The nanobody covers a patch built mainly from two helices of the target, with a short loop beside them. The patch is mixed: methionines, leucines and alanines give it greasy ground, while glutamates and arginines put charge among them. The target is an S-adenosyl methyltransferase from Actinomycetes, and the chain used here may be only one domain of it. The binder is a 114-residue nanobody, and residues in both chains are numbered sequentially.

Target sequence: MDRPTWAPAGVDMERPSAARVYDYWLGGSHNFAADRMLAEQALRLVPDMPEITRANRAFLRRAVRYCLDQGIRQFLDLGSGIPTVGNVHEVAQQVAPETRVVYVDSDPVAVAHSRALLEGNDLTGVVHADATRVDDVLGAPQARRLLDPDQPLAVLMVALLHFVPDSADPAGMIARYRAAGAHGSHLVISHGTDVTGPDMGRAAVKELYERSTTPLCLREPADVTALFAGYELVEPGVVYLPQWRPEETDRPEPNPERFGMLAGVGRTP

Starting nanobody: QVQLVETGGGLVQPGGSLRLSCTASGFTVKDFIATWYRQAPGKQRELVAVILSKNGEANYTDSVRGRFTISRDNTKNMVYLQMNSLKPEDTAVYYCNVLIDDSWGQGTQVTVSS

On the target, the first helix contributes M37, E40, Q41, R44 and L45, the second A203, A204, E207, L208 and R211, and the loop P198, D199 and M200. In the starting design, CDR1 and CDR2 lay mostly over the second helix and the loop, and CDR3 reached the first helix. Structures and outcomes alike were computed, not measured: each verdict reflects how a structure prediction model judged the interface, and whether any of these designs really binds is unknown.

The first change was N59L, near the end of CDR2. The binder's N59 rested against the target's M200, a contact that makes little use of asparagine's polar amide. The change was predicted to leave binding about where it was, so N59 stayed. L59 sat against M200 as well, and the binder's K54 gained contact with the target's E210. Leucine probably offered little here that asparagine's own carbon atoms did not.

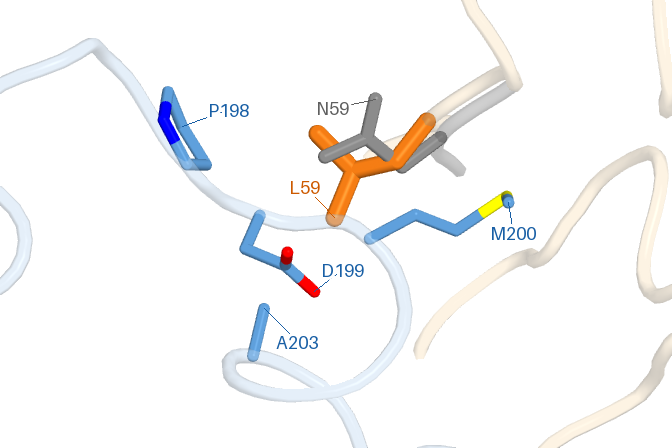
N59L at the target's P198, D199, M200 and A203, with the old side chain in gray, the new one in orange and the target's residues in blue. The close-ups each come from a single predicted structure, whose polar contacts are dashed; a bond that most other predictions lack is treated as absent in the text.

Next came S53P, also in CDR2. S53 held the target's E207 twice, with one hydrogen bond from its backbone and another from its side chain. The change was predicted to destabilize the complex severely, and S53 was kept. The model could not place P53 with confidence, so there are no new contacts to compare. Proline has neither a hydroxyl nor a backbone N–H, which likely cost the loop its hold on E207.

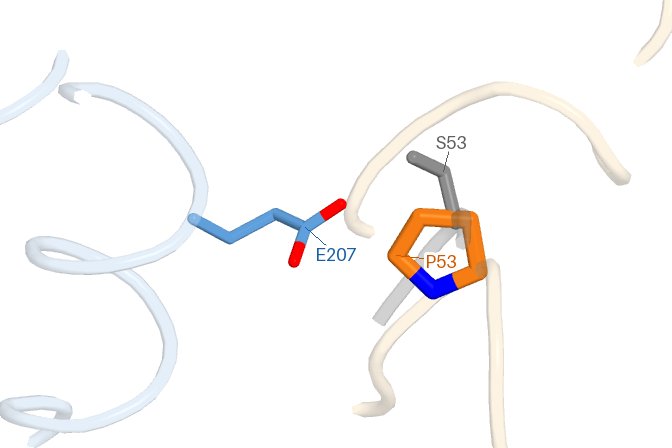
S53P beside the target's E207.

One position earlier, L52E swapped a greasy side chain for an acidic one. L52 lay against the target's A203 and A204. This design too was predicted to diminish binding by a wide margin, so the best design so far did not change. E52 had no reliable position in the model. A likely reason is that a charged side chain is poorly suited to a spot lined by two alanines.

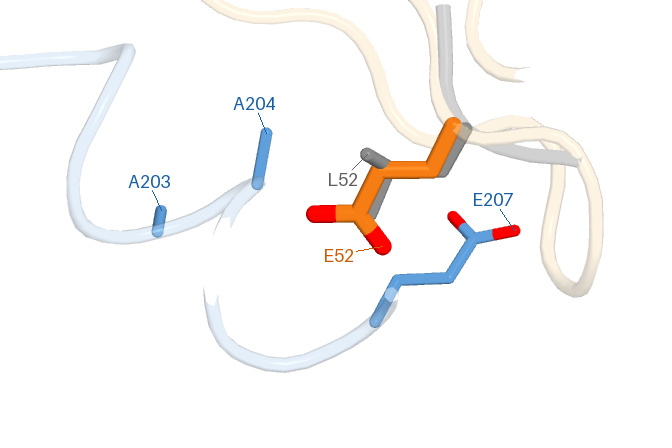
L52E near the target's A203, A204 and E207.

D101F moved to CDR3. D101 formed a hydrogen bond to the target's R44 through its backbone, so that contact did not depend on the side chain. The change was predicted to destabilize the complex, and D101 remained. F101 kept the same backbone bond, so the contacts do not explain the loss. Perhaps the large aromatic ring was a burden, since it found nothing on the target to pack against.

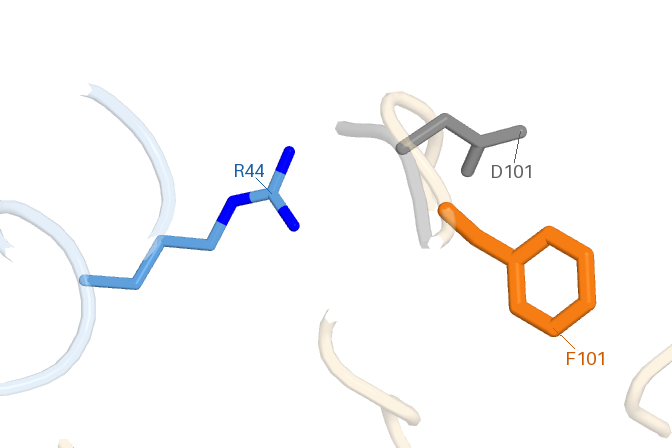
D101F beside the target's R44.

L99P was tried in the same loop. L99 made a backbone hydrogen bond to the target's Q41 and nestled against R44 and L45. Binding was predicted to weaken, and L99 was retained. P99 could not be placed with confidence. As at position 53, proline's missing N–H and its stiff ring probably disturbed a stretch whose backbone was in use.

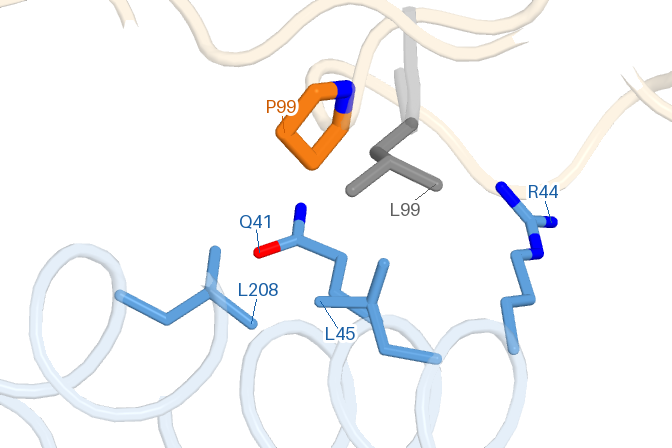
L99P near the target's Q41, R44, L45 and L208.

D102L replaced another CDR3 aspartate. D102 made only slight contact with the target's R44. The change was predicted to stabilize the complex, and L102 was carried forward. L102 lay against M37, E40 and R44 and added a backbone hydrogen bond to R44, while the binder's W104 also came to rest on R44. The likely reason is that leucine could bury greasy surface against M37 and the carbon-rich stretches of its neighbors, which a short acid could not.

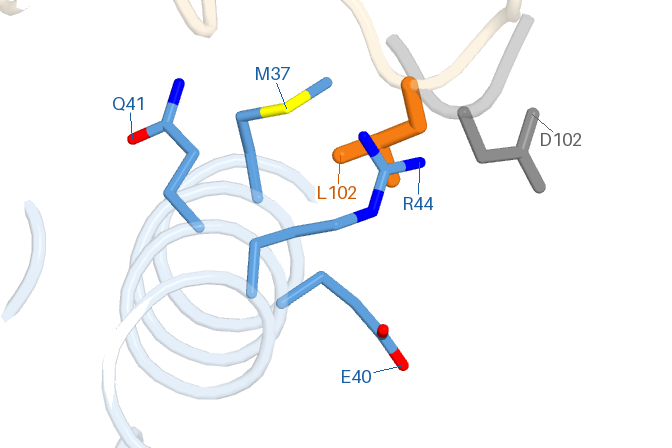
D102L among the target's M37, E40, Q41 and R44.

L102Y then tested an aromatic residue at that position. L102 touched M37, E40 and R44 and had its backbone bond to R44. The change was predicted to diminish binding, so L102 stayed. Y102 reproduced every one of those contacts, and D101 even regained a backbone hydrogen bond to R44, so the contact list gives no explanation. Tyrosine's extra bulk and its hydroxyl may simply have fitted less comfortably than leucine.

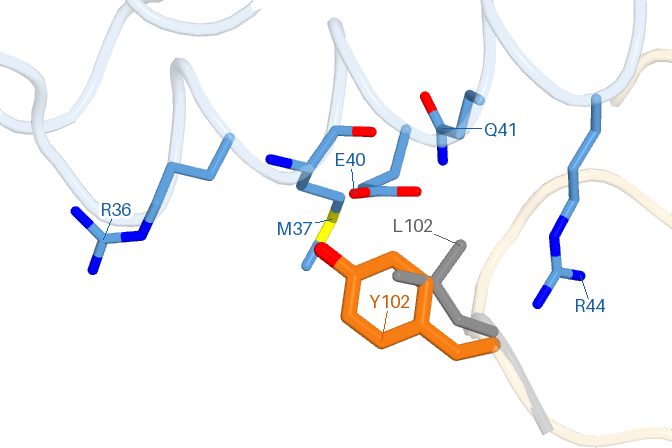
L102Y among the target's R36, M37, E40, Q41 and R44.

I33Y enlarged a CDR1 side chain. I33 sat against the target's A204, E207 and L208. This design was predicted to destabilize the complex by a large margin, and I33 was kept. Y33 touched L45, A204 and L208 and gained a backbone hydrogen bond to E207, but around it the binder's L47 let go of L45 and L99 let go of R44. Tyrosine is much larger than isoleucine, and it probably pushed its neighbors out of place.

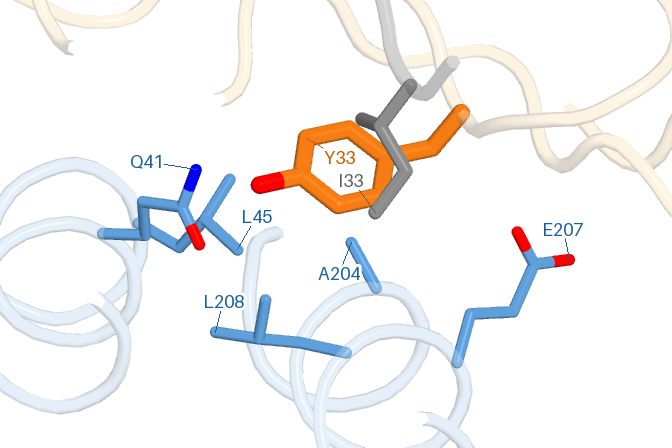
I33Y near the target's Q41, L45, A204, E207 and L208.

N59F returned to the end of CDR2, where N59 still leaned on M200. Predicted binding was essentially unchanged, and N59 stayed once more. F59 touched both M200 and A203, but the binder's L52 gave up its own contact with A203. The new ring seems to have taken over a contact rather than added one.

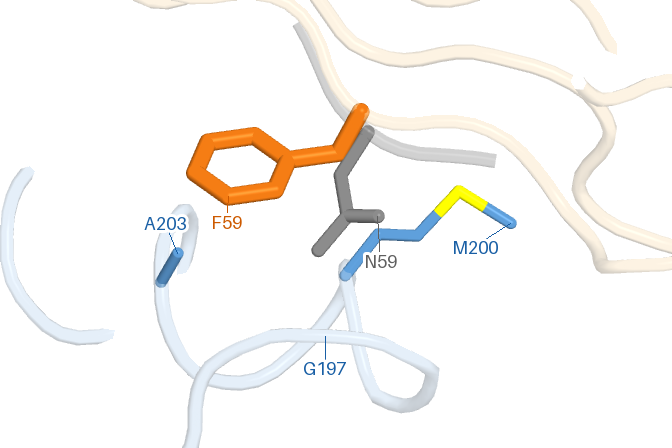
N59F near the target's G197, M200 and A203.

K54S removed a positive charge from CDR2. K54 had a backbone hydrogen bond to the target's E207 and a salt bridge with E210. The complex was predicted to be neither more nor less stable to any meaningful degree, so K54 remained. S54 kept the backbone bond and added a side-chain hydrogen bond to E207. That new bond may have made up for the lost salt bridge, which in any case probably lay at a solvent-exposed edge.

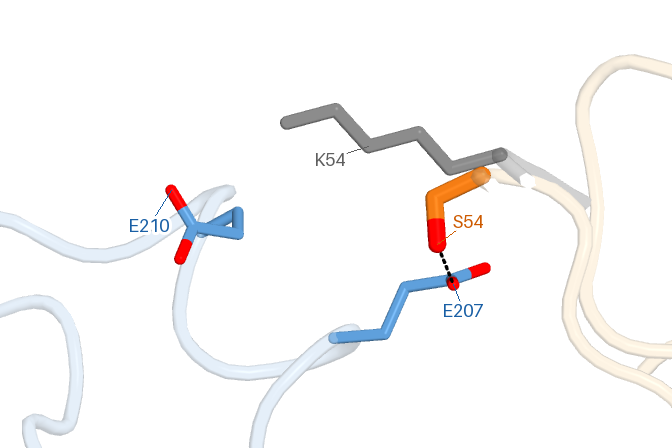
K54S beside the target's E207 and E210.

D31W put a large aromatic residue in CDR1. D31 made a backbone hydrogen bond to the target's R211. The change was predicted to boost binding, and W31 joined L102 in the best design so far. Yet W31 itself had no lasting contact with the target. What changed was CDR3: L99 gained a backbone hydrogen bond to R211, I100 gained one to Q41, and D101 came to rest on M37. The benefit may therefore have been indirect, through a better-placed CDR3, though the contacts do not show how the tryptophan would bring that about.

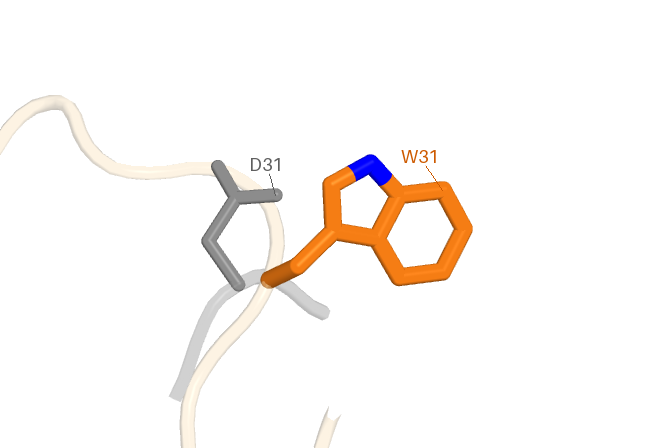
D31W, with no target residue close enough to be drawn.

I100V trimmed a CDR3 side chain by one carbon. I100 bonded to the target's Q41 through its backbone. The change was predicted to have no real effect on binding, and I100 was kept. V100 made the same backbone bond, as might be expected when two similar greasy side chains are exchanged and only the backbone is in contact.

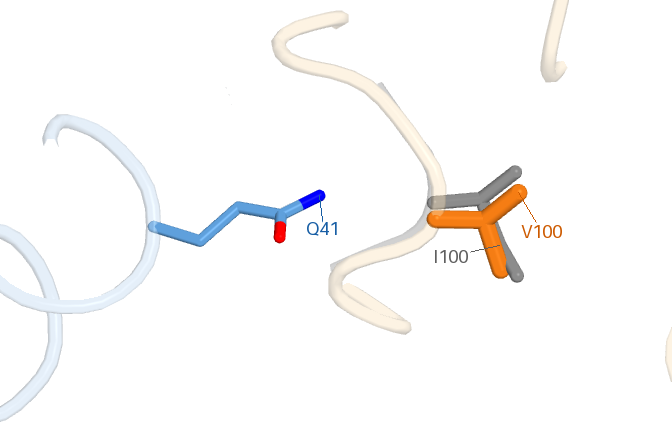
I100V beside the target's Q41.

L99M came next. L99 now had backbone hydrogen bonds to Q41 and R211, and its side chain lay against L45. This design was predicted to stabilize the complex, and M99 was carried forward with W31 and L102. M99 kept both backbone bonds and the contact with L45, and it also reached Q41. Methionine's longer, flexible side chain probably accounts for the extra reach.

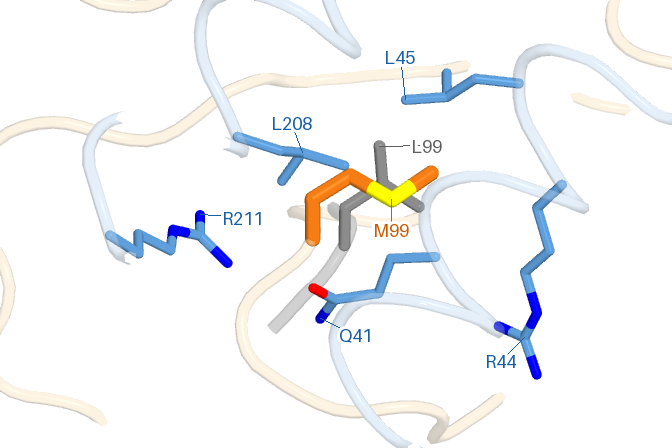
L99M among the target's Q41, R44, L45, L208 and R211.

F32W exchanged one aromatic residue for a larger one in CDR1. F32 had no steady contact with the target. The prediction showed no clear shift in either direction, so F32 stayed. W32 made no steady contact either. Nearby, K54 formed a salt bridge with E210 while M99 lost its touch on Q41, and these small shifts may have offset each other.

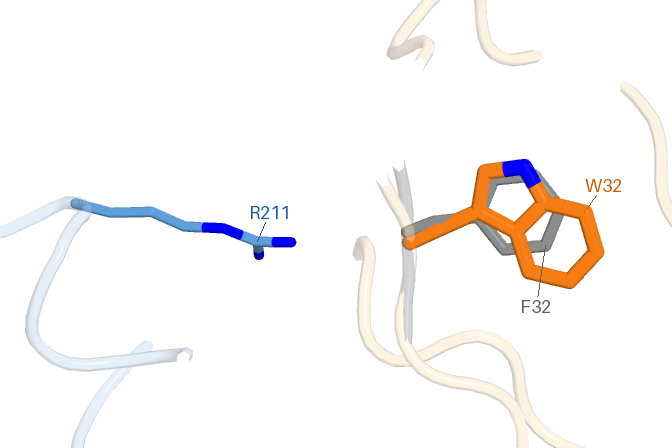
F32W near the target's R211.

I100V was then tried again, this time with M99 beside it. I100 still held Q41 through its backbone. Binding was again predicted to stay level, and I100 was kept. V100 preserved the bond to Q41, and K54 picked up a salt bridge with E210 that brought no visible benefit. The side chain at this position seems to matter little as long as the backbone bond remains.

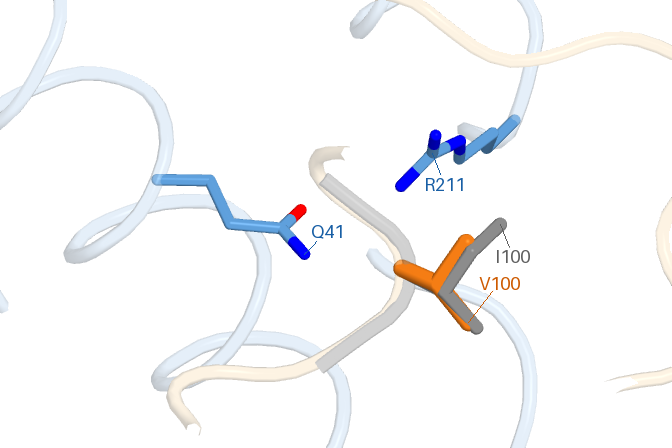
I100V near the target's Q41 and R211.

The best design overall therefore carried D31W, L99M and D102L. It was predicted to bind far better than the starting nanobody, although the model's confidence in its interface was only moderate.

Best design: QVQLVETGGGLVQPGGSLRLSCTASGFTVKWFIATWYRQAPGKQRELVAVILSKNGEANYTDSVRGRFTISRDNTKNMVYLQMNSLKPEDTAVYYCNVMIDLSWGQGTQVTVSS

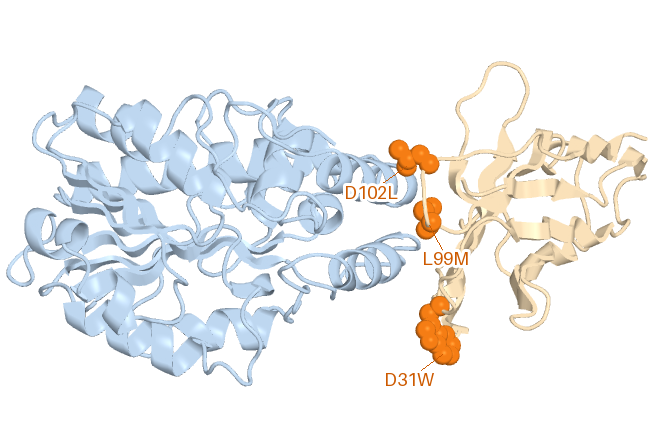
The whole complex of the best design, with the target in pale blue, the binder in pale orange and the side chains that differ from the start as orange spheres.

The predictions favor a binder that sets compact, greasy side chains against this target's two helices and saves its polar contacts for a few places. At position 33, isoleucine suited A204 and L208, and tyrosine was too costly. At 52, leucine suited the two alanines, and an acid did not. At 53, serine answered E207 with both backbone and side chain, so proline is best avoided there. In CDR3, position 99 favored a flexible, greasy residue, methionine over leucine, and again not proline. Position 102 favored leucine over both aspartate and tyrosine, against M37, E40 and R44. Aspartate at 101 was preferred to phenylalanine, for reasons the contacts leave open. Tryptophan at 31 helped without touching the target, so its lesson is less certain. Positions 32, 54, 59 and 100 tolerated the few replacements tried, which makes them poor places to look for large gains but possible places to adjust other properties.